Nanobody edits against a bacterial 4a-hydroxytetrahydrobiopterin dehydratase

Target sequence: MAEKKNDIVLTADQIEAALKELPGWEVRDGWLRRKYVTPGWPHTLMLTNAIGYVAEAAWHHPDLELGYAQVVVKIQTHRVHSITDSDVALAKQIEVVAMWKPESGSPLEGFPKNWVR

Starting nanobody: EVQLVESGGGLVQAGDSLRLSCTASGRSIKNYSPAWFRQAPGKEREFVSVIRGSDGATDYADSVRGRFSISADSAKNTVYLQMNSLKPEDTAVYYCAVSLLFSLRLLRDEKYYAHWGQGTQVTVSS

A model of the two together, with the target as the first chain:
């Protein structure tokens, strides 16, 4: 019943400013959302598992909606029915993992085509 | 629970120095951009200084640049404002606040700060 005293609920202006640092993310119907498009089903499942790992490690969980070649991530802090600093922090970490690519000049070559967008 | 507690305010004379402290609990300041704002009697609250927790980059209001210095001690989860060469116009309640943003340009605007302390009074007499 009691709300955690740790929740820092964000105003609409604060969310809008945070989204400028999170290209591809939006807020719709009170949820922080990201649609990742993949080449197909195996990539979709791999990405879903990676997101799940991040969420479990963070102990903060999104709703996920899977299609054949896409994953929609939805984040909200249910106990306050609002978007909090924790939601934005999770979104940032998901984006880092989902969109990670080797740096230019890395000994890691990177996936040769569009991997996830 | 998330708290920001300011301390170090007081009554001083023009030309004196003071150091304000803001100790955070419930969140680590290195993950945020902590800042100082101030509000003089009858005036709007105004930006004083910010330090970006990720890399220590700083910004200052023009009225305090060169006189005030912001710093952070991550081990103590505390942000400091060293105020030198104080003037009567520095008289105000000083507030500590944190933002999740890292764009220094946006961090001058108080609306982007999600959590605030109660403030500490600084009075500078002639």
């Amino acid at each position: 019943m009691a709300e955690k005293k740790n929740d820092i609920v964000l105003t609409a202006d604060q969310i809008e400013a945070a989204l400028k640092e999170l290209p591809g993310w939006e807020v719709r119907d009170g949820w922080l959302r990201r649609k990742y498009v993949t080449p197909g089903w195996p990539h979709t499942l791999m990405l879903t598992n990676a997101i799940g790992y991040v969420a479990e490690a963070a102990w903060h969980h999104p709703d996920l909606e899977l299609g054949y070649a896409q994953v929609v991530v939805k984040i909200q802090t249910h106990r306050v029915h609002s978007i909090t600093d924790s939601d934005v922090a999770l979104a940032k970490q998901i984006e880092v993992v989902a969109m990670w690519k080797p740096e230019s000049g890395s000994p890691l070559e990177g996936f040769p085509k569009n991997w996830v967008r | 629970e998330v708290q920001l507690v300011e301390s170090g305010g007081g009554l001083v004379q023009a030309g004196d120095s003071l150091r304000l402290s803001c100790t955070a609990s419930g969140r680590s300041i290195k993950n945020y951009s902590p800042a100082w704002f101030r509000q003089a009697p009858g005036k709007e609250r105004e930006f004083v200084s910010v330090i970006r927790g990720s890399d220590g980059a700083t910004d200052y209001a023009d009225s305090v640049r060169g006189r005030f210095s912001i710093s952070a001690d991550s081990a103590k989860n505390t942000v400091y404002l060293q105020m030198n060469s104080l003037k009567p116009e520095d008289t105000a309640v000083y507030y500590c606040a944190v933002s999740l943003l890292f764009s220094l340009r946006l961090l001058r605007d108080e609306k982007y700060y999600a959590h605030w302390g109660q403030g500490t009074q600084v009075t500078v007499s002639s």

The site is a largely helical surface of the dehydratase, where nonpolar Ile8, Leu10, Ala17 and Ala18 lie among acidic Asp13, Glu21 and Asp85. The nanobody meets it mainly through CDR3 and CDR1. Numbering is sequential along each chain, not by an antibody scheme.

All structures and binding outcomes here are computed, not measured. Each mutant is made from, and compared with, the best design so far, called the baseline. Edits always refer to the nanobody.

1. Q: What is the predicted binding verdict on Phe102Trp? A: Indifferent, with no real change. This CDR3 residue hydrogen-bonds to target Glu21 through its backbone, which either side chain allows. The larger tryptophan ring also rests against Glu21, to no apparent benefit. Phe102 stays.

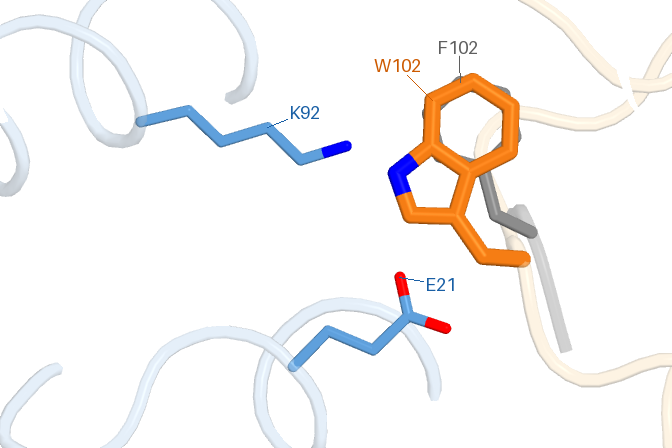
Phe102Trp beside target Glu21 and Lys92, with the old side chain gray, the new one orange and target residues blue. Dashes in these pictures mark polar contacts in a single prediction; the discussion ignores those that don't recur across predictions.

2. Q: Is Ser103Thr modelled as better, worse or a tie? A: Better. This CDR3 position keeps its backbone hydrogen bond to target Glu21, and threonine adds a second bond through its side chain. Serine also has a hydroxyl, but threonine's branching may hold the group toward the carboxylate. Thr103 joins the baseline.

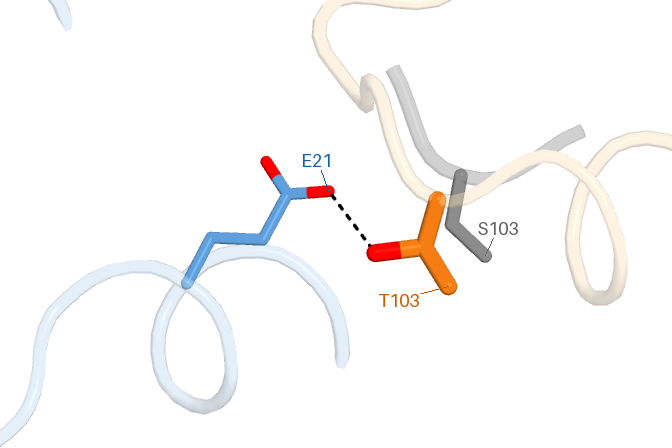
Ser103Thr beside target Glu21.

3. Q: Is Ser28Thr/Ala57Ser/Leu100Val positive, negative or null for predicted affinity? A: Positive, most likely. Positions 28 in CDR1 and 57 in CDR2 make no lasting target contact before or after. In CDR3, Leu100 lies against target Leu10 and Val88, whereas valine meets Leu10 and Asp85 and hydrogen-bonds through its backbone to Lys92. The shorter side chain may seat the loop better, although this mutant alone cannot assign credit. All three edits are carried forward.

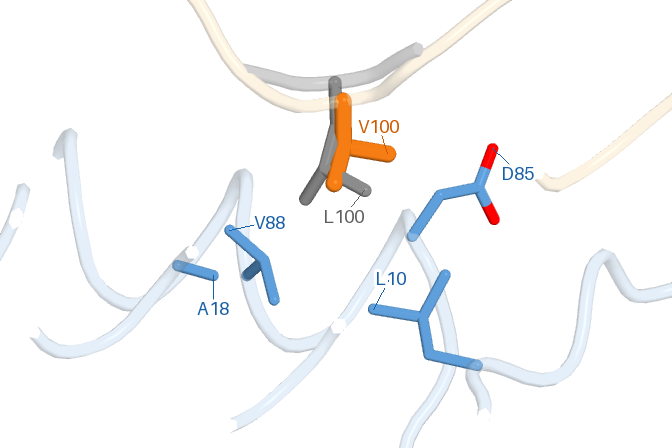
Leu100Val among target Leu10, Ala18, Asp85 and Val88.

4. Q: Is Val100Leu predicted to be a poorer binder than the baseline? A: Yes, a poorer binder. Leucine returns to target Leu10 and Val88, giving up the Asp85 contact and the backbone bond to Lys92. This reversal isolates position 100 and suggests that a compact hydrophobic side chain fits best. Val100 stays.

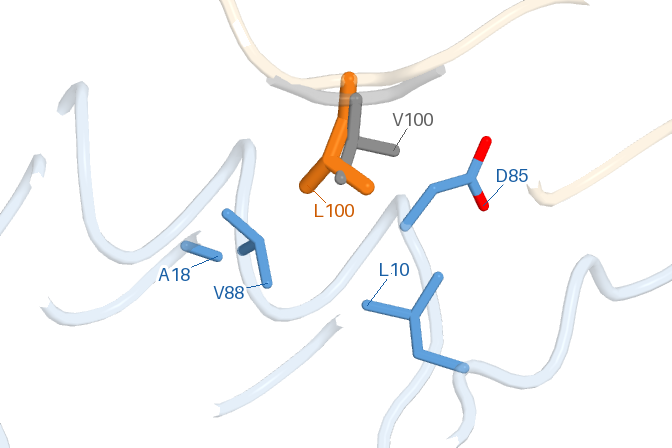
Val100Leu among target Leu10, Ala18, Asp85 and Val88.

5. Q: Can I order Lys30Leu/Ser57Ala/Val100Leu and expect to keep binding? A: No, predicted binding drops. Positions 30 in CDR1 and 57 stay clear of the target. This time leucine keeps valine's contacts with target Leu10, Asp85 and Lys92, so the contacts do not explain the loss, though it agrees with the previous mutant. The baseline stands.

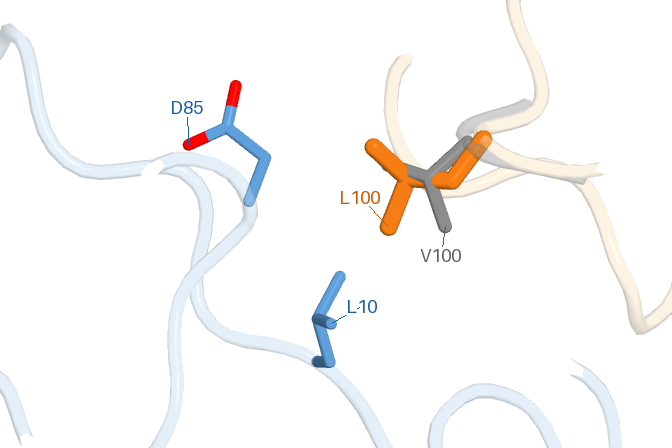
Val100Leu beside target Leu10 and Asp85.

6. Q: What is the computed verdict on Lys111Thr/Tyr112Phe/Tyr113Glu? A: Unfavorable, with far weaker binding. In the baseline's CDR3, Lys111 forms a salt bridge with target Asp13, Tyr112 covers Asp13, Gln14 and Ala17, and the backbones of 111 and 113 hydrogen-bond to Gln14. The mutant has no reliable bound arrangement. Removing a positive charge and adding a negative one near Asp13 may be responsible, but the edits cannot be separated. None is kept.

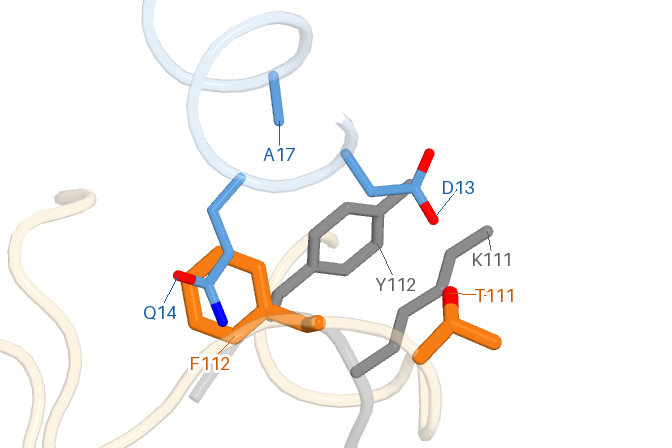
Tyr112Phe and Lys111Thr, laid onto the baseline's pose, with target Asp13, Gln14 and Ala17.

7. Q: Does Tyr32Lys/Val100His/Tyr112Trp/Ala114Leu come out better, worse or tied in prediction? A: Far worse. The nanobody can no longer be placed with confidence. Lysine replaces the CDR1 tyrosine that hydrogen-bonds to target Asp85, and histidine puts a polar ring where valine meets Leu10. Larger side chains also replace Tyr112 on the target helix and CDR3's Ala114, which only grazes target Ile8, Leu10 and Gln14. Lost bonding or crowding could each contribute. All four edits are dropped.

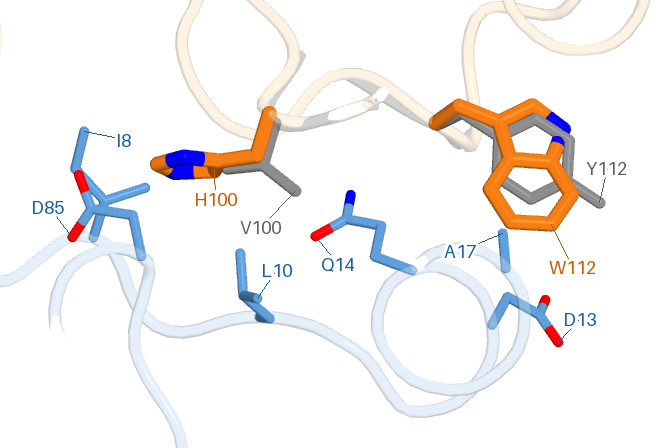
Val100His and Tyr112Trp, laid onto the baseline's pose, with target Leu10, Asp13, Gln14, Ala17 and Asp85.

8. Q: How does Tyr32Arg/Tyr112Ser/His115Ile rate for predicted affinity? A: Strongly negative, most likely. Arg32 makes no lasting contact, despite a charge that could suit target Asp85. Ser112 only brushes target Ala17, where tyrosine covered three residues. Nanobody Val100 loses target Leu10 and Asp85, and Arg27 loses Ile8. Closer packing on Ile8 by CDR3's Ile115, and new contacts with target Asn6, Lys20 and Glu21, apparently cannot compensate. The baseline stands.

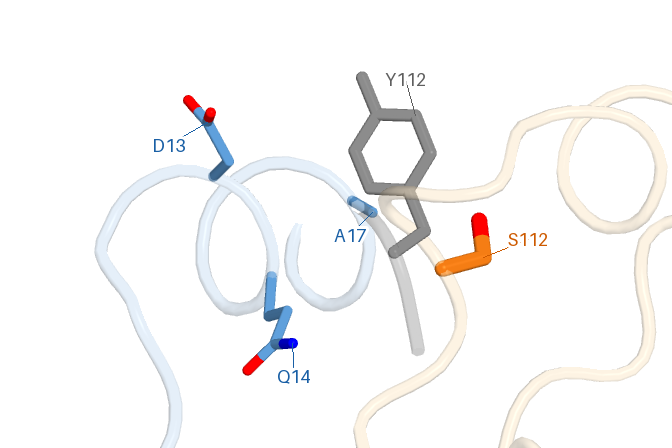
Tyr112Ser beside target Asp13, Gln14 and Ala17.

9. Q: Is Tyr32Phe computed to bind more weakly than the baseline? A: Yes, far more weakly. Phenylalanine still lies against target Asp85 but lacks the hydroxyl that hydrogen-bonds to it. Since only that group changes, the bond appears central: a bare ring is a poor partner for a carboxylate. Tyr32 stays.

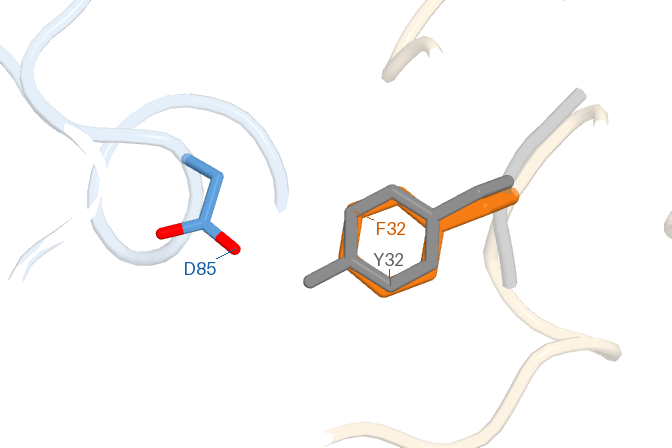
Tyr32Phe beside target Asp85.

10. Q: Can I order Leu106Met without expecting to lose binding? A: Yes, predicted binding holds steady. This CDR3 leucine only skims target Ala17, while flexible methionine settles against it. That small nonpolar contact seems too little to matter, so Leu106 remains in the baseline.

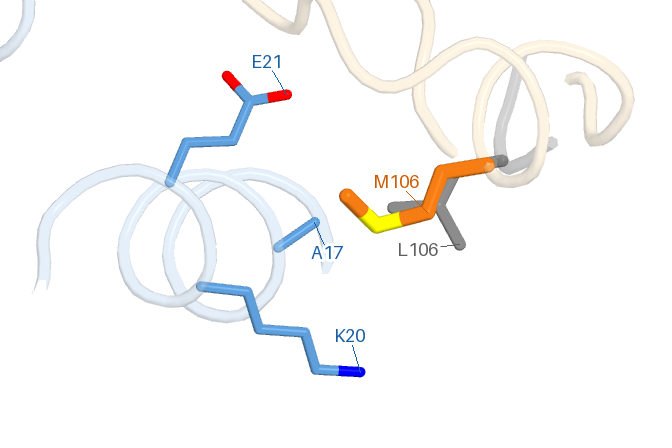
Leu106Met near target Ala17, Lys20 and Glu21.

11. Q: What verdict do the predictions give Arg27Tyr/Lys111Ile/Ala114Phe? A: Unfavorable, by a large margin. No dependable complex emerges. In the baseline, CDR1's Arg27 forms a salt bridge with target Asp85, hydrogen-bonds to the Asn6 backbone and lies along Ile8. Replacing it and Lys111 removes the charged partners of both target Asp85 and Asp13, while Phe114 adds bulk near Ile8 and Leu10. Any of these could matter, and none is kept.

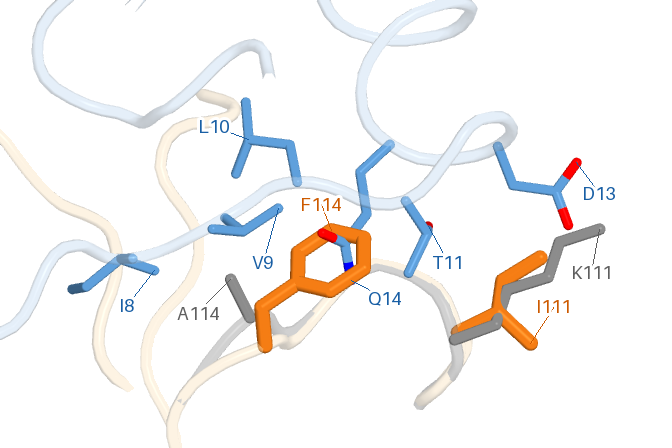
Lys111Ile and Ala114Phe, laid onto the baseline's pose, with target Ile8, Leu10, Asp13 and Gln14.

12. Q: Is Leu101Ser better, worse or a tie in the model? A: Far worse. This CDR3 leucine covers target Ala17, Ala18 and Glu21, and with serine the binding position becomes uncertain. The two alanines offer a low, nonpolar patch on the helix that a small polar side chain probably cannot bury. Leu101 stays.

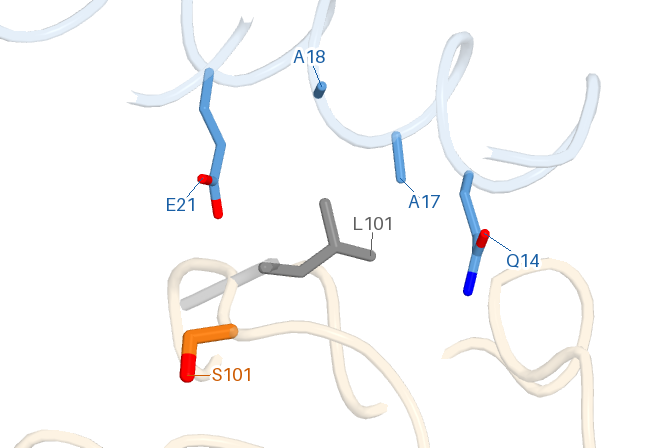
Leu101Ser near target Gln14, Ala17, Ala18 and Glu21.

13. Q: Is Thr103Arg positive, negative or null for computed affinity? A: Negative, most likely. Arginine keeps the backbone bond to target Glu21 and leans on Lys20 and Glu21, but loses threonine's side-chain bond and forms no salt bridge. Nanobody Leu101 also loses touch with Glu21. A short, well-aimed hydroxyl seems more useful here than an opposite charge. Thr103 stays.

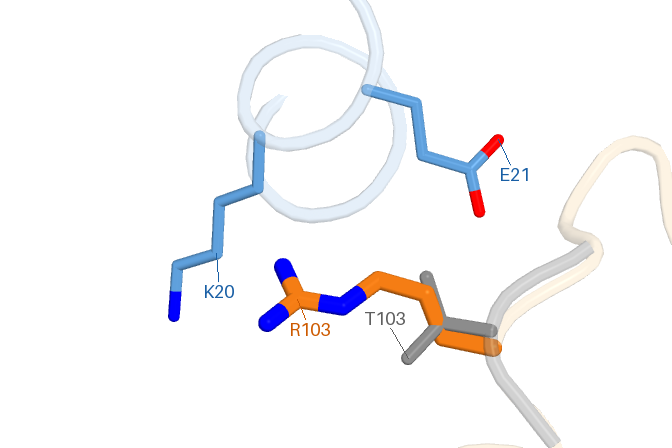
Thr103Arg beside target Lys20 and Glu21.

14. Q: Is Lys30Ser/Ser54Thr/Arg105Lys/Leu106Phe predicted to be a poorer binder than the baseline? A: No, a better one. Positions 30, 54 and 105, in CDR1, CDR2 and CDR3 respectively, have no lasting target contact either way. Phe106 spans target Ala17 and Lys20, where leucine only skims Ala17. A broad ring against lysine's hydrocarbon stem could offer what methionine does not, but this edit is not tested alone. All four enter the baseline.

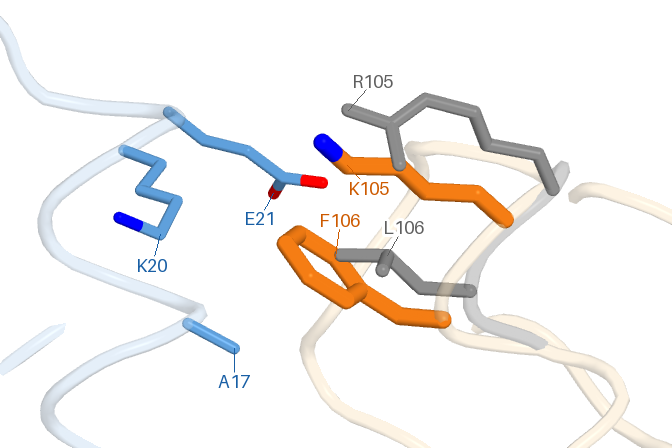
Leu106Phe and Arg105Lys near target Ala17, Lys20 and Glu21.

15. Q: Can I order Val100Leu/Leu101Ile/Lys105Val/Phe106Pro and expect to keep binding? A: No, predicted binding falls sharply. Ile101 leaves target Ala17 and Ala18, and Pro106 loses Ala17 and Lys20. Leu100 adds target Val88, while nanobody Phe102, Leu104 and Val105 pick up helix contacts. However, the Phe102 backbone bond to target Glu21 disappears, as do the Lys111 salt bridge and Tyr112 packing with Asp13. CDR3 seems to shift as a whole, with no single edit identifiable as the cause. The baseline stands.

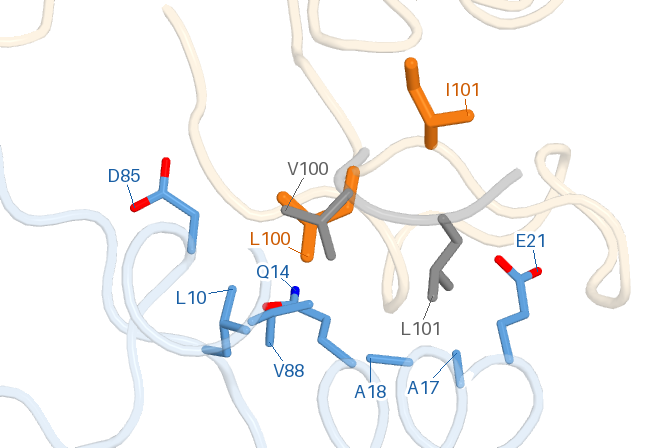
Val100Leu and Leu101Ile among target Leu10, Ala17, Ala18, Glu21, Asp85 and Val88.

16. Q: What is the modelled verdict on Arg27Gln/Phe102Leu/Ala114Val? A: Unfavorable, with much weaker binding. Shorter, neutral Gln27 loses the salt bridge to target Asp85 and the bond to Asn6, and only grazes Ile8. Leu102 keeps the backbone bond to target Glu21, Val114 meets Ile8, and Val100 regains a backbone bond to Lys92. Nanobody Val2, Val100 and Lys111 lose packing on target Ile8, Leu10 and Asp13, respectively. Losing arginine is a plausible cause, though not an isolated one. These edits are dropped.

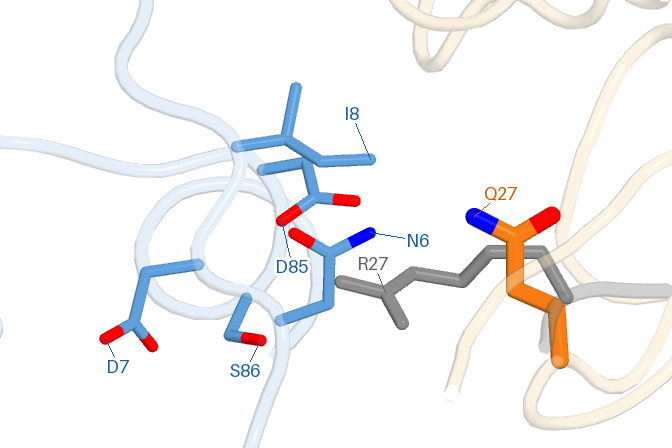
Arg27Gln near target Asn6, Ile8 and Asp85.

Mutant 14 is the best design overall, predicted to bind far better than the start and with a confidently modelled interface. It carries Ser28Thr/Lys30Ser/Ser54Thr/Ala57Ser/Leu100Val/Ser103Thr/Arg105Lys/Leu106Phe.

Final nanobody: EVQLVESGGGLVQAGDSLRLSCTASGRTISNYSPAWFRQAPGKEREFVSVIRGTDGSTDYADSVRGRFSISADSAKNTVYLQMNSLKPEDTAVYYCAVSVLFTLKFLRDEKYYAHWGQGTQVTVSS

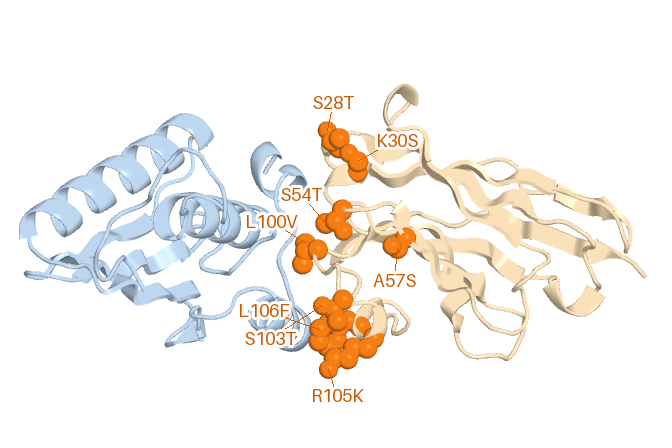
The whole final complex, with the target pale blue, the nanobody pale orange and side chains that differ from the start as orange spheres.

What does this target want from a binder? The predictions favor well-placed hydroxyls for its acidic residues: nanobody Tyr32 for target Asp85 and Thr103 for Glu21. They also favor fitted hydrophobic side chains, with compact Val100 against target Leu10 and Leu101 over Ala17 and Ala18. Single edits support each of these choices.

On weaker evidence from combined edits, they favor positive Arg27 and Lys111 opposite target Asp85 and Asp13, and aromatic Phe106 and Tyr112 along the helix bearing Ala17. Nanobody positions 102, 111 and 113 supply backbone bonds to target Glu21 and Gln14, so the shape of CDR3 probably matters too. The predictions argue against removing the hydroxyl at 32, lengthening 100, making 101 small and polar, putting arginine at 103, or giving up the charges at 27 and 111.